The target was an HxlR-type helix-turn-helix domain protein from Bacteroidota, and the binder was a 116-residue nanobody.

Target sequence: MNFEEFKNCGLRRSLDVLSGKWKPLILQNLFEEDRVRFVELWRNMPRVSKKVLAEQLKQLEEDFIIERIEVYNFPSEVYYKLTENGRKLGPVLSELHLWGNGLSKKMD

Starting nanobody: EVQLVESGGGLVQPGRSLTLSCAASGFTVRNGIVGWYRQAPGKQRELVAAISAGIITYADSVKGRFTISRDNAKNSIYLQMNSLRPEDTALYYCAARKPFRDEIYWGQGTQVTVSS

The site lay mainly on target helices spanning Pro24 to Glu32 and Glu84 to Asn101, together with the loop residues Glu33 and Asp34 and the strand residue Leu82. All structures and outcomes described here were computed, and none was measured. Residues are numbered sequentially along each chain rather than by an antibody scheme. Each design was made from, and compared with, the best so far, called the incumbent.

## Design 1: N31P/D102E

The first swaps fell in CDR1 and CDR3 of the starting nanobody, which could not be placed reliably on the target. N31P/D102E was predicted to underperform it. The variant had no dependable pose either, so contacts could not explain the decline.

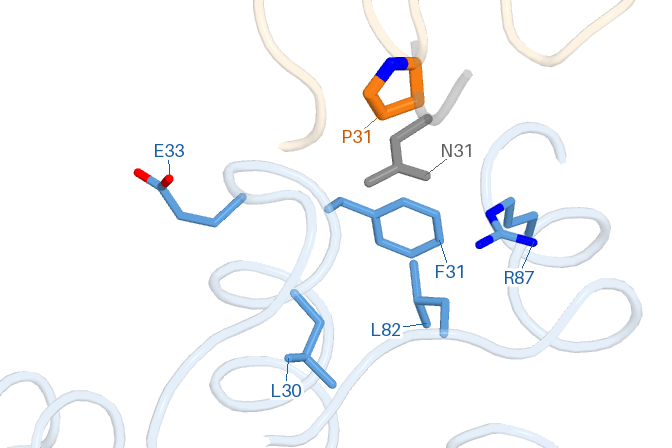
N31P is shown with the old side chain in gray, the new one in orange, and target residues including Phe31, Glu33 and Arg87 in blue. The close-ups each come from a single predicted structure, whose polar contacts are dashed; the description keeps to bonds found in a majority of the models.

## Design 2: K98Y

Binder Lys98, in CDR3, had no assignable contacts. The nanobody carrying K98Y far outperformed the start in predicted binding and became the incumbent. It now adopted a well-defined pose, with Tyr98 against target Phe31 and Glu32. An aromatic ring probably offered this patch a broader, more rigid packing surface than lysine did.

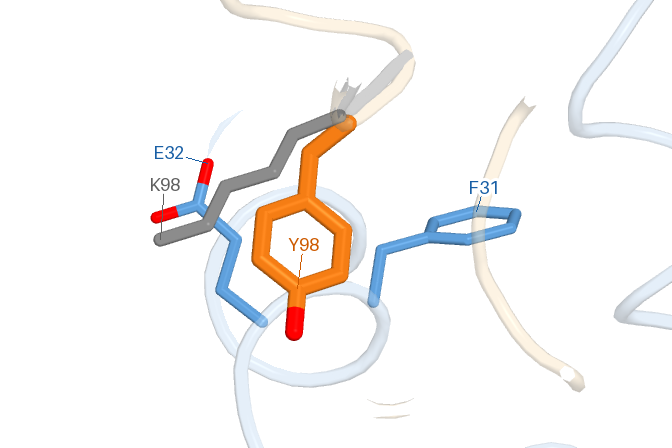
K98Y is shown beside target Phe31 and Glu32.

## Design 3: R97T/F100Q

In CDR3, Arg97 hydrogen-bonded to target Ser94, while Phe100 lay in a largely nonpolar patch formed by target Pro24, Leu27, Gln28, Phe31 and Leu93. R97T/F100Q weakened the modelled interaction. Thr97 made no consistent contact, Gln100 only hydrogen-bonded to the backbone of target Pro24, and binder Pro99 lost its packing against target Ser94. Reduced nonpolar burial and the missing Arg97 bond may both have contributed.

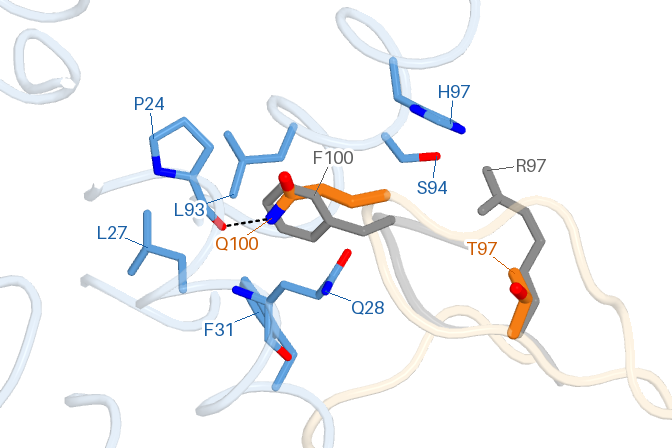
R97T/F100Q is shown with target Pro24, Leu27, Phe31, Leu93 and Ser94.

## Design 4: Y98N/F100E

These swaps replaced binder Tyr98, which rested on target Phe31 and Glu32, and binder Phe100, which covered the nonpolar patch. When Y98N/F100E was introduced, predicted binding was greatly weakened. No reliable pose remained, plausibly because both rings were gone and a charge faced hydrophobic side chains.

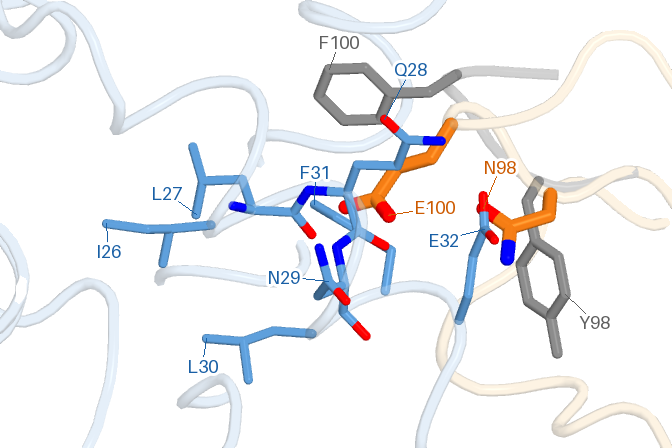
Y98N/F100E is laid onto the earlier design's pose, near target Leu27, Gln28, Phe31 and Glu32.

## Design 5: N31R

In CDR1, Asn31 packed against target Phe31 and hydrogen-bonded to its backbone and to target Arg87. With N31R, the binder was predicted to bind far less tightly. Its placement became uncertain. Arginine was probably too long to reproduce the asparagine's bonds, and may also have been repelled by target Arg87.

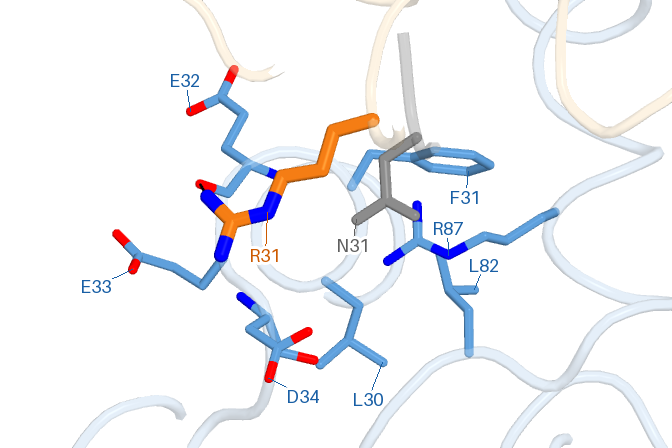
N31R is shown among target Phe31, Glu33, Asp34 and Arg87.

## Design 6: R30E

Binder Arg30, also in CDR1, formed a salt bridge with target Asp34 and packed against target Arg87, close to the positive charges of that residue and target Lys81. Predicted affinity was about the same with R30E, and the swap was not kept. Glu30 packed against target Arg87 and formed a salt bridge with it, while binder Asn31 lost its hydrogen bond to that arginine. The gains and losses appeared to cancel.

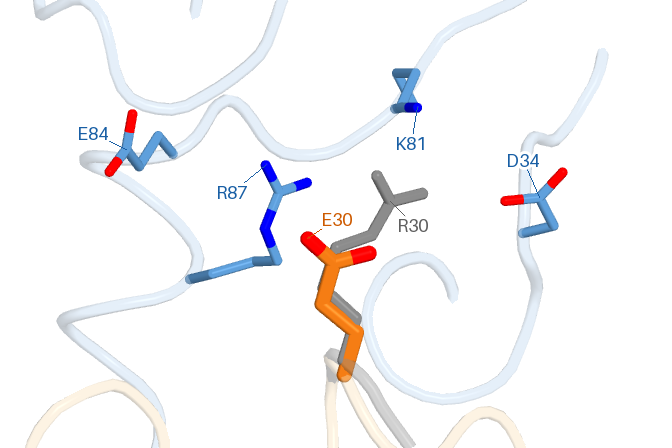
R30E is shown with target Asp34, Lys81, Glu84 and Arg87.

## Design 7: F100Y

This swap added a hydroxyl to binder Phe100, whose ring lay against target Leu27, Leu93 and their neighbours. F100Y stood far below the incumbent in predicted binding. The variant had no settled pose. The patch may have lacked room for the hydroxyl, or a partner to compensate for its removal from water.

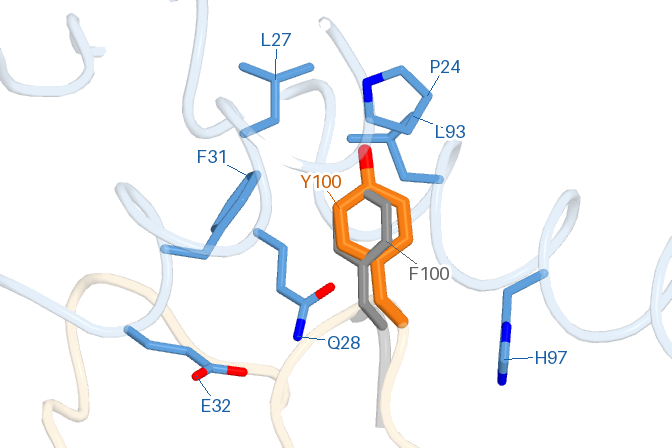
F100Y is shown with target Pro24, Leu27, Gln28, Phe31 and Leu93.

## Design 8: G54D/D102S

Gly54 in CDR2 had no persistent contact, and Asp102 in CDR3 hydrogen-bonded to target His97 and Asn101. The binder carrying G54D/D102S outperformed the incumbent in computed binding, and both swaps were carried forward alongside K98Y. Asp54 formed a salt bridge with target Lys88, while Ser102 kept the aspartate's hydrogen-bond partners. The new charge pair was a plausible source of the gain, but neither swap was tested alone.

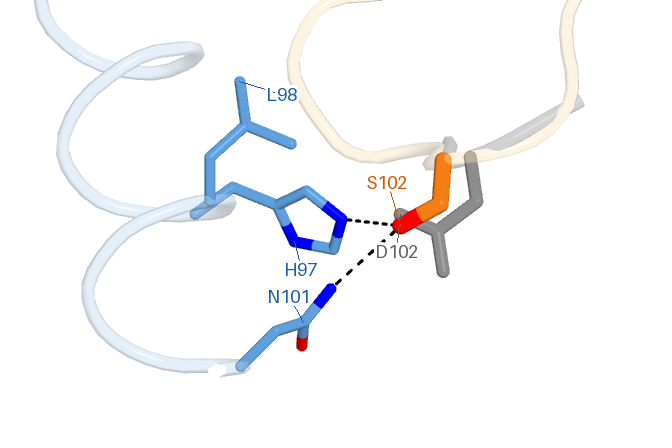
D102S is shown beside target His97, Leu98 and Asn101.

## Design 9: Y98V/R101N

Binder Tyr98 contacted target Phe31 and Glu32, and binder Arg101 lay against the same glutamate in a salt bridge. Y98V/R101N sharply weakened the predicted interaction. The complex could no longer be modelled with confidence. Valine probably covered less surface than the ring, and asparagine could not supply the charge.

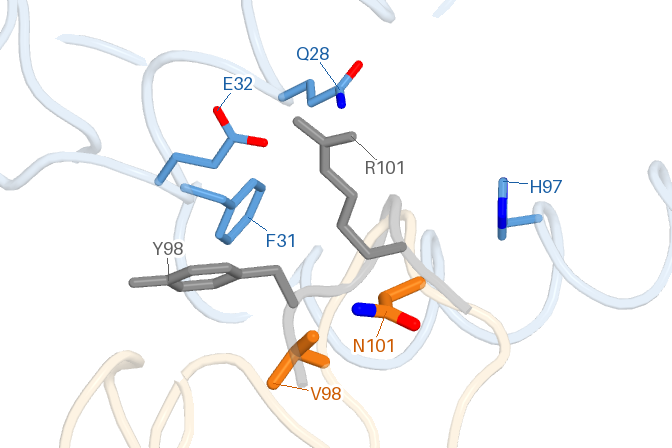
Y98V/R101N is shown with target Gln28, Phe31, Glu32 and His97.

## Design 10: D54S/F100Y

Binder Asp54 paired with target Lys88, and binder Phe100 occupied the nonpolar patch. When D54S/F100Y was introduced, modelled binding fell steeply. Ser54 had no lasting contact. Tyr100 stayed on the patch and gained a backbone hydrogen bond to target His97, but no longer touched target Phe31. Binder Asn31 gained a bond to the backbone of target Glu33, while binder Arg101 stopped packing against target Glu32. The added bonds apparently did not repay the lost salt bridge and packing.

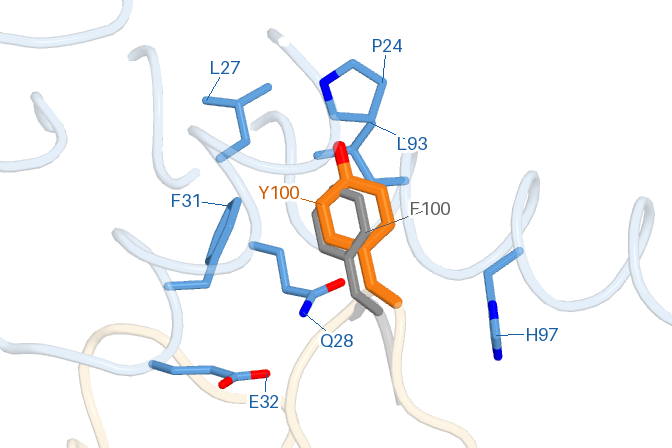
F100Y is shown with target Leu27, Phe31, Glu32, Leu93 and His97.

## Design 11: Y98D/F100Y

The binder's Tyr98 and Phe100 both touched target Phe31, with Tyr98 also reaching target Glu32. With Y98D/F100Y, the nanobody was expected to bind much less tightly. No trustworthy pose emerged. Repulsion between Asp98 and target Glu32 may have compounded the penalty already seen for F100Y alone.

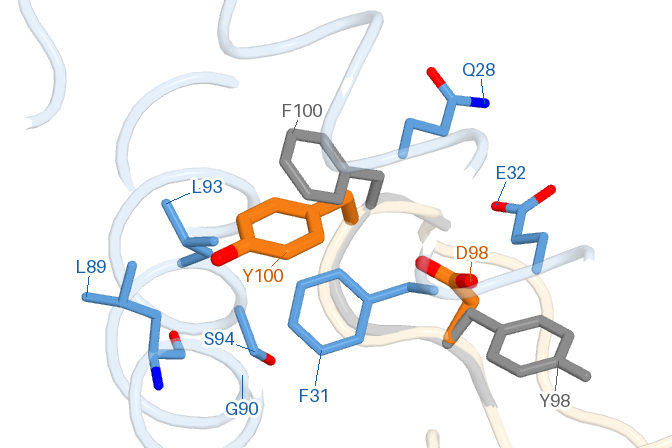
Y98D/F100Y is superimposed on the earlier design's pose, near target Phe31, Glu32, Leu93 and Ser94.

## Design 12: P99L

Pro99 in CDR3 nestled against target Phe31, Gly90 and Ser94. Predicted affinity was greatly diminished by P99L, and the pose became undefined. Proline may have held the loop in shape while fitting closely over the small target glycine, roles for which the bulkier, more flexible leucine was less suited.

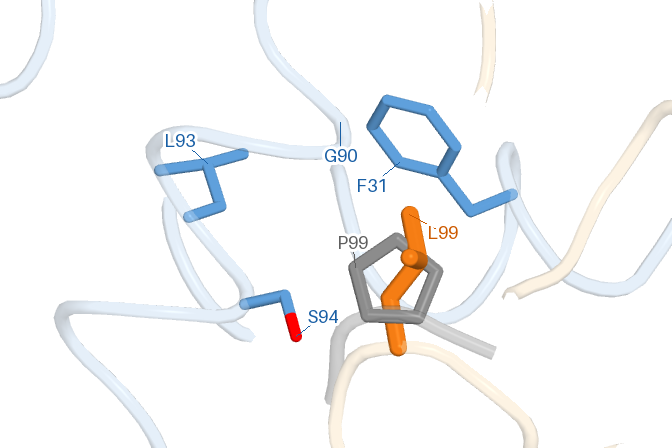
P99L is shown with target Phe31, Gly90, Leu93 and Ser94.

## Design 13: N31Q/Y98V

Binder Asn31 bonded to target Arg87 and the backbone of target Phe31, a residue that binder Tyr98 also contacted. N31Q/Y98V was predicted to underperform the incumbent by a wide margin. The variant could not be positioned reliably. A longer amide might have misaligned the hydrogen bonds, although its effect could not be separated from loss of the ring.

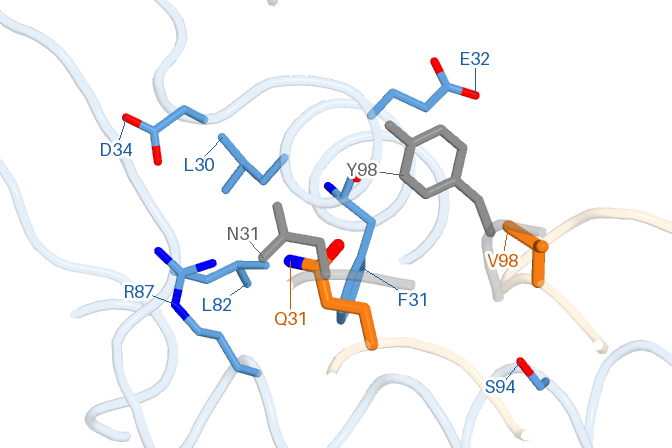
N31Q/Y98V is shown with target Phe31, Glu32, Asp34 and Arg87.

## Design 14: T28I/F100L

Thr28 in CDR1 only grazed target Asp34, while binder Phe100 spanned the nonpolar patch. The nanobody carrying T28I/F100L surpassed the incumbent in predicted binding and replaced it. Ile28 packed against target Glu33. Leu100 retained target Leu27, Gln28 and Leu93 but not Pro24 or Phe31, and binder Arg101 gained contact with target Gln28. Position 100 therefore did not seem to require a ring, though either swap could have supplied the gain.

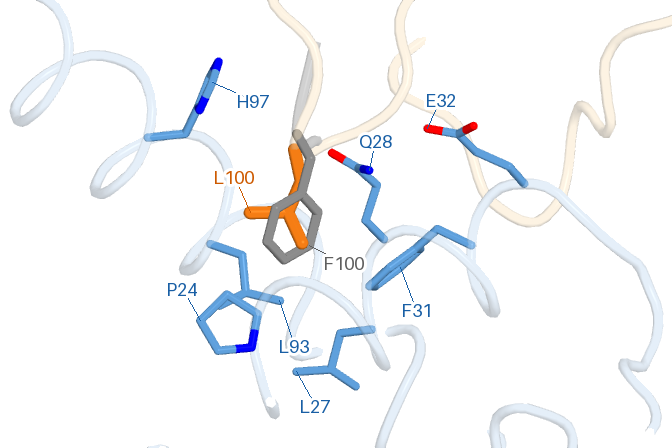
F100L is shown with target Pro24, Leu27, Gln28, Phe31 and Leu93.

## Design 15: N31Y

Binder Asn31 still linked the backbone of target Phe31 with target Arg87. N31Y greatly weakened the computed interaction. Tyr31 lay against target Glu33, Asp34 and Arg87 and hydrogen-bonded to Asp34. Binder Ser52 gained contact with target Pro91, but binder Ile28 and Arg30 lost theirs with target Glu33 and Arg87, respectively. The large ring probably displaced CDR1 as well as removing the asparagine's bonds.

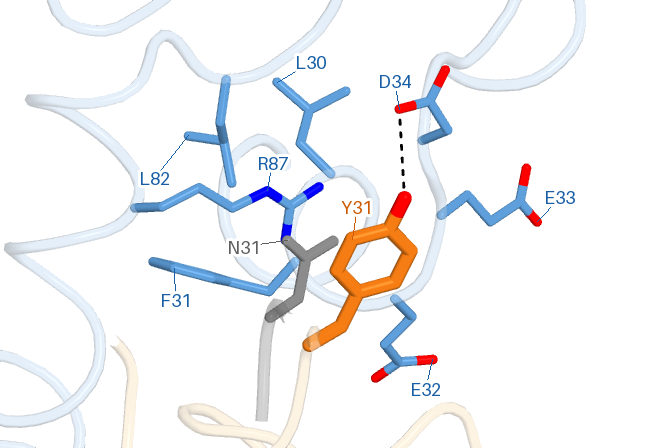
N31Y is shown among target Phe31, Glu33, Asp34 and Arg87.

## Design 16: Y98R/R101S

Binder Tyr98 covered target Phe31 and Glu32, while binder Arg101 touched target Gln28 and paired with Glu32. When Y98R/R101S was introduced, predicted binding dropped markedly. Arg98 packed only against target Glu32, without a salt bridge. Ser101 merely brushed target His97, to which binder Ser102 gained a backbone hydrogen bond. Relocating the arginine apparently replaced neither the aromatic packing nor the original charge pair.

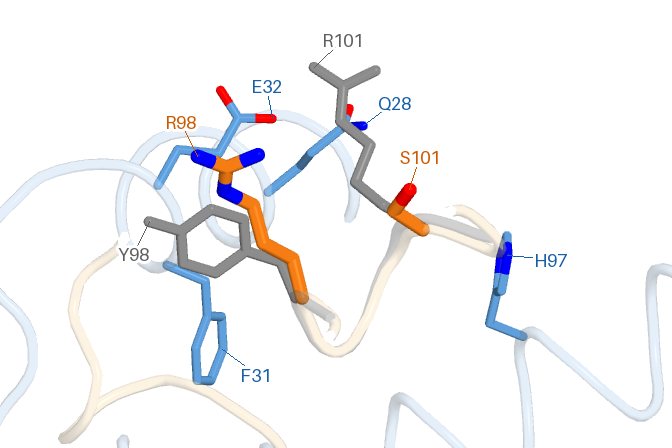
Y98R/R101S is shown with target Gln28, Phe31, Glu32 and His97.

## Design 17: I28K/L100T

Binder Ile28 rested on target Glu33, and binder Leu100 on target Leu27, Gln28 and Leu93. With I28K/L100T, the nanobody was predicted to bind less tightly. Lys28 instead met target Asp34 in a salt bridge, and Thr100 kept target Gln28 and Leu93 but lost Leu27. An exposed charge pair may have been worth less than the packing given up.

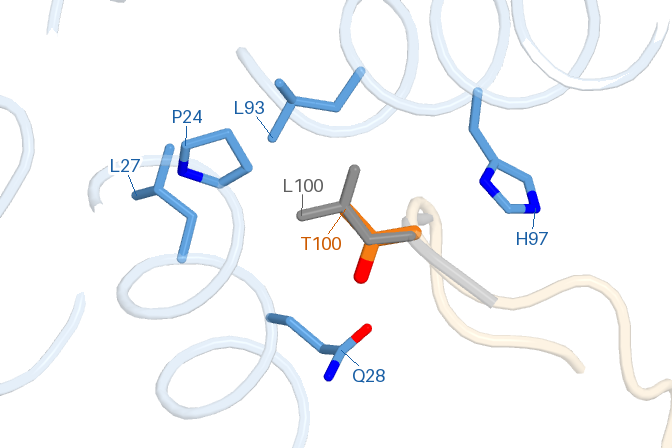
L100T is shown with target Leu27, Gln28 and Leu93.

## Design 18: L100D/S102M

Binder Leu100 sat in the nonpolar patch, and binder Ser102 hydrogen-bonded to target His97 and Asn101. Computed affinity was much diminished with L100D/S102M. No credible pose was found. Burying aspartate among leucines was probably costly, and methionine lacked the serine's hydrogen-bonding hydroxyl.

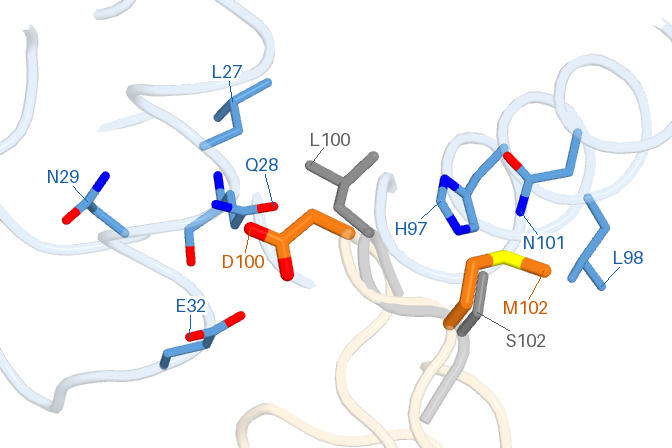
L100D/S102M is laid onto the earlier design's pose, near target Leu27, Gln28, His97 and Asn101.

## The best design and the target's preferences

Design 14 was the best overall, carrying T28I/G54D/K98Y/F100L/D102S. It ranked far above the start in predicted binding, and its interface was modelled with confidence.

Final nanobody: EVQLVESGGGLVQPGRSLTLSCAASGFIVRNGIVGWYRQAPGKQRELVAAISADIITYADSVKGRFTISRDNAKNSIYLQMNSLRPEDTALYYCAARYPLRSEIYWGQGTQVTVSS

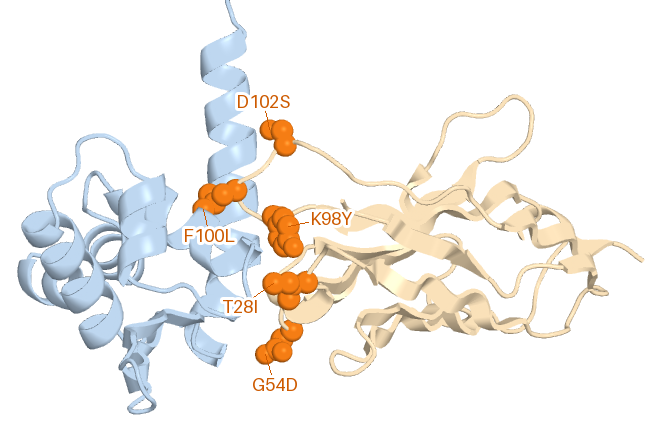
The final complex is shown with the target in pale blue, the binder in pale orange, and side chains that differ from the start as orange spheres.

The predictions favored an interface built around target Phe31 and the adjoining nonpolar patch. In the binder, this meant an aromatic tyrosine at position 98, proline at 99, and asparagine at 31 to bond with the target backbone and Arg87, each supported by single swaps. Position 100 suited a fully hydrophobic side chain, leucine or phenylalanine, against target Leu27 and Leu93.

Around that core, the favored design paired binder Arg101 with target Glu32 and binder Asp54 with target Lys88. Binder Arg97 and Ser102 hydrogen-bonded along the target helix from Ser94 to Asn101, and binder Ile28 packed against target Glu33. These preferences rested on combined swaps and were less certain. Binder Ala53 and Ile55 contacted target Pro91 but were never varied, while binder position 30 tolerated either charge.

The predictions disfavored larger side chains at binder position 31, leucine at 99 and tyrosine at 100. Designs that removed the ring at 98 or put a polar or acidic residue at 100 also consistently fell behind, and new hydrogen bonds or salt bridges elsewhere did not rescue them.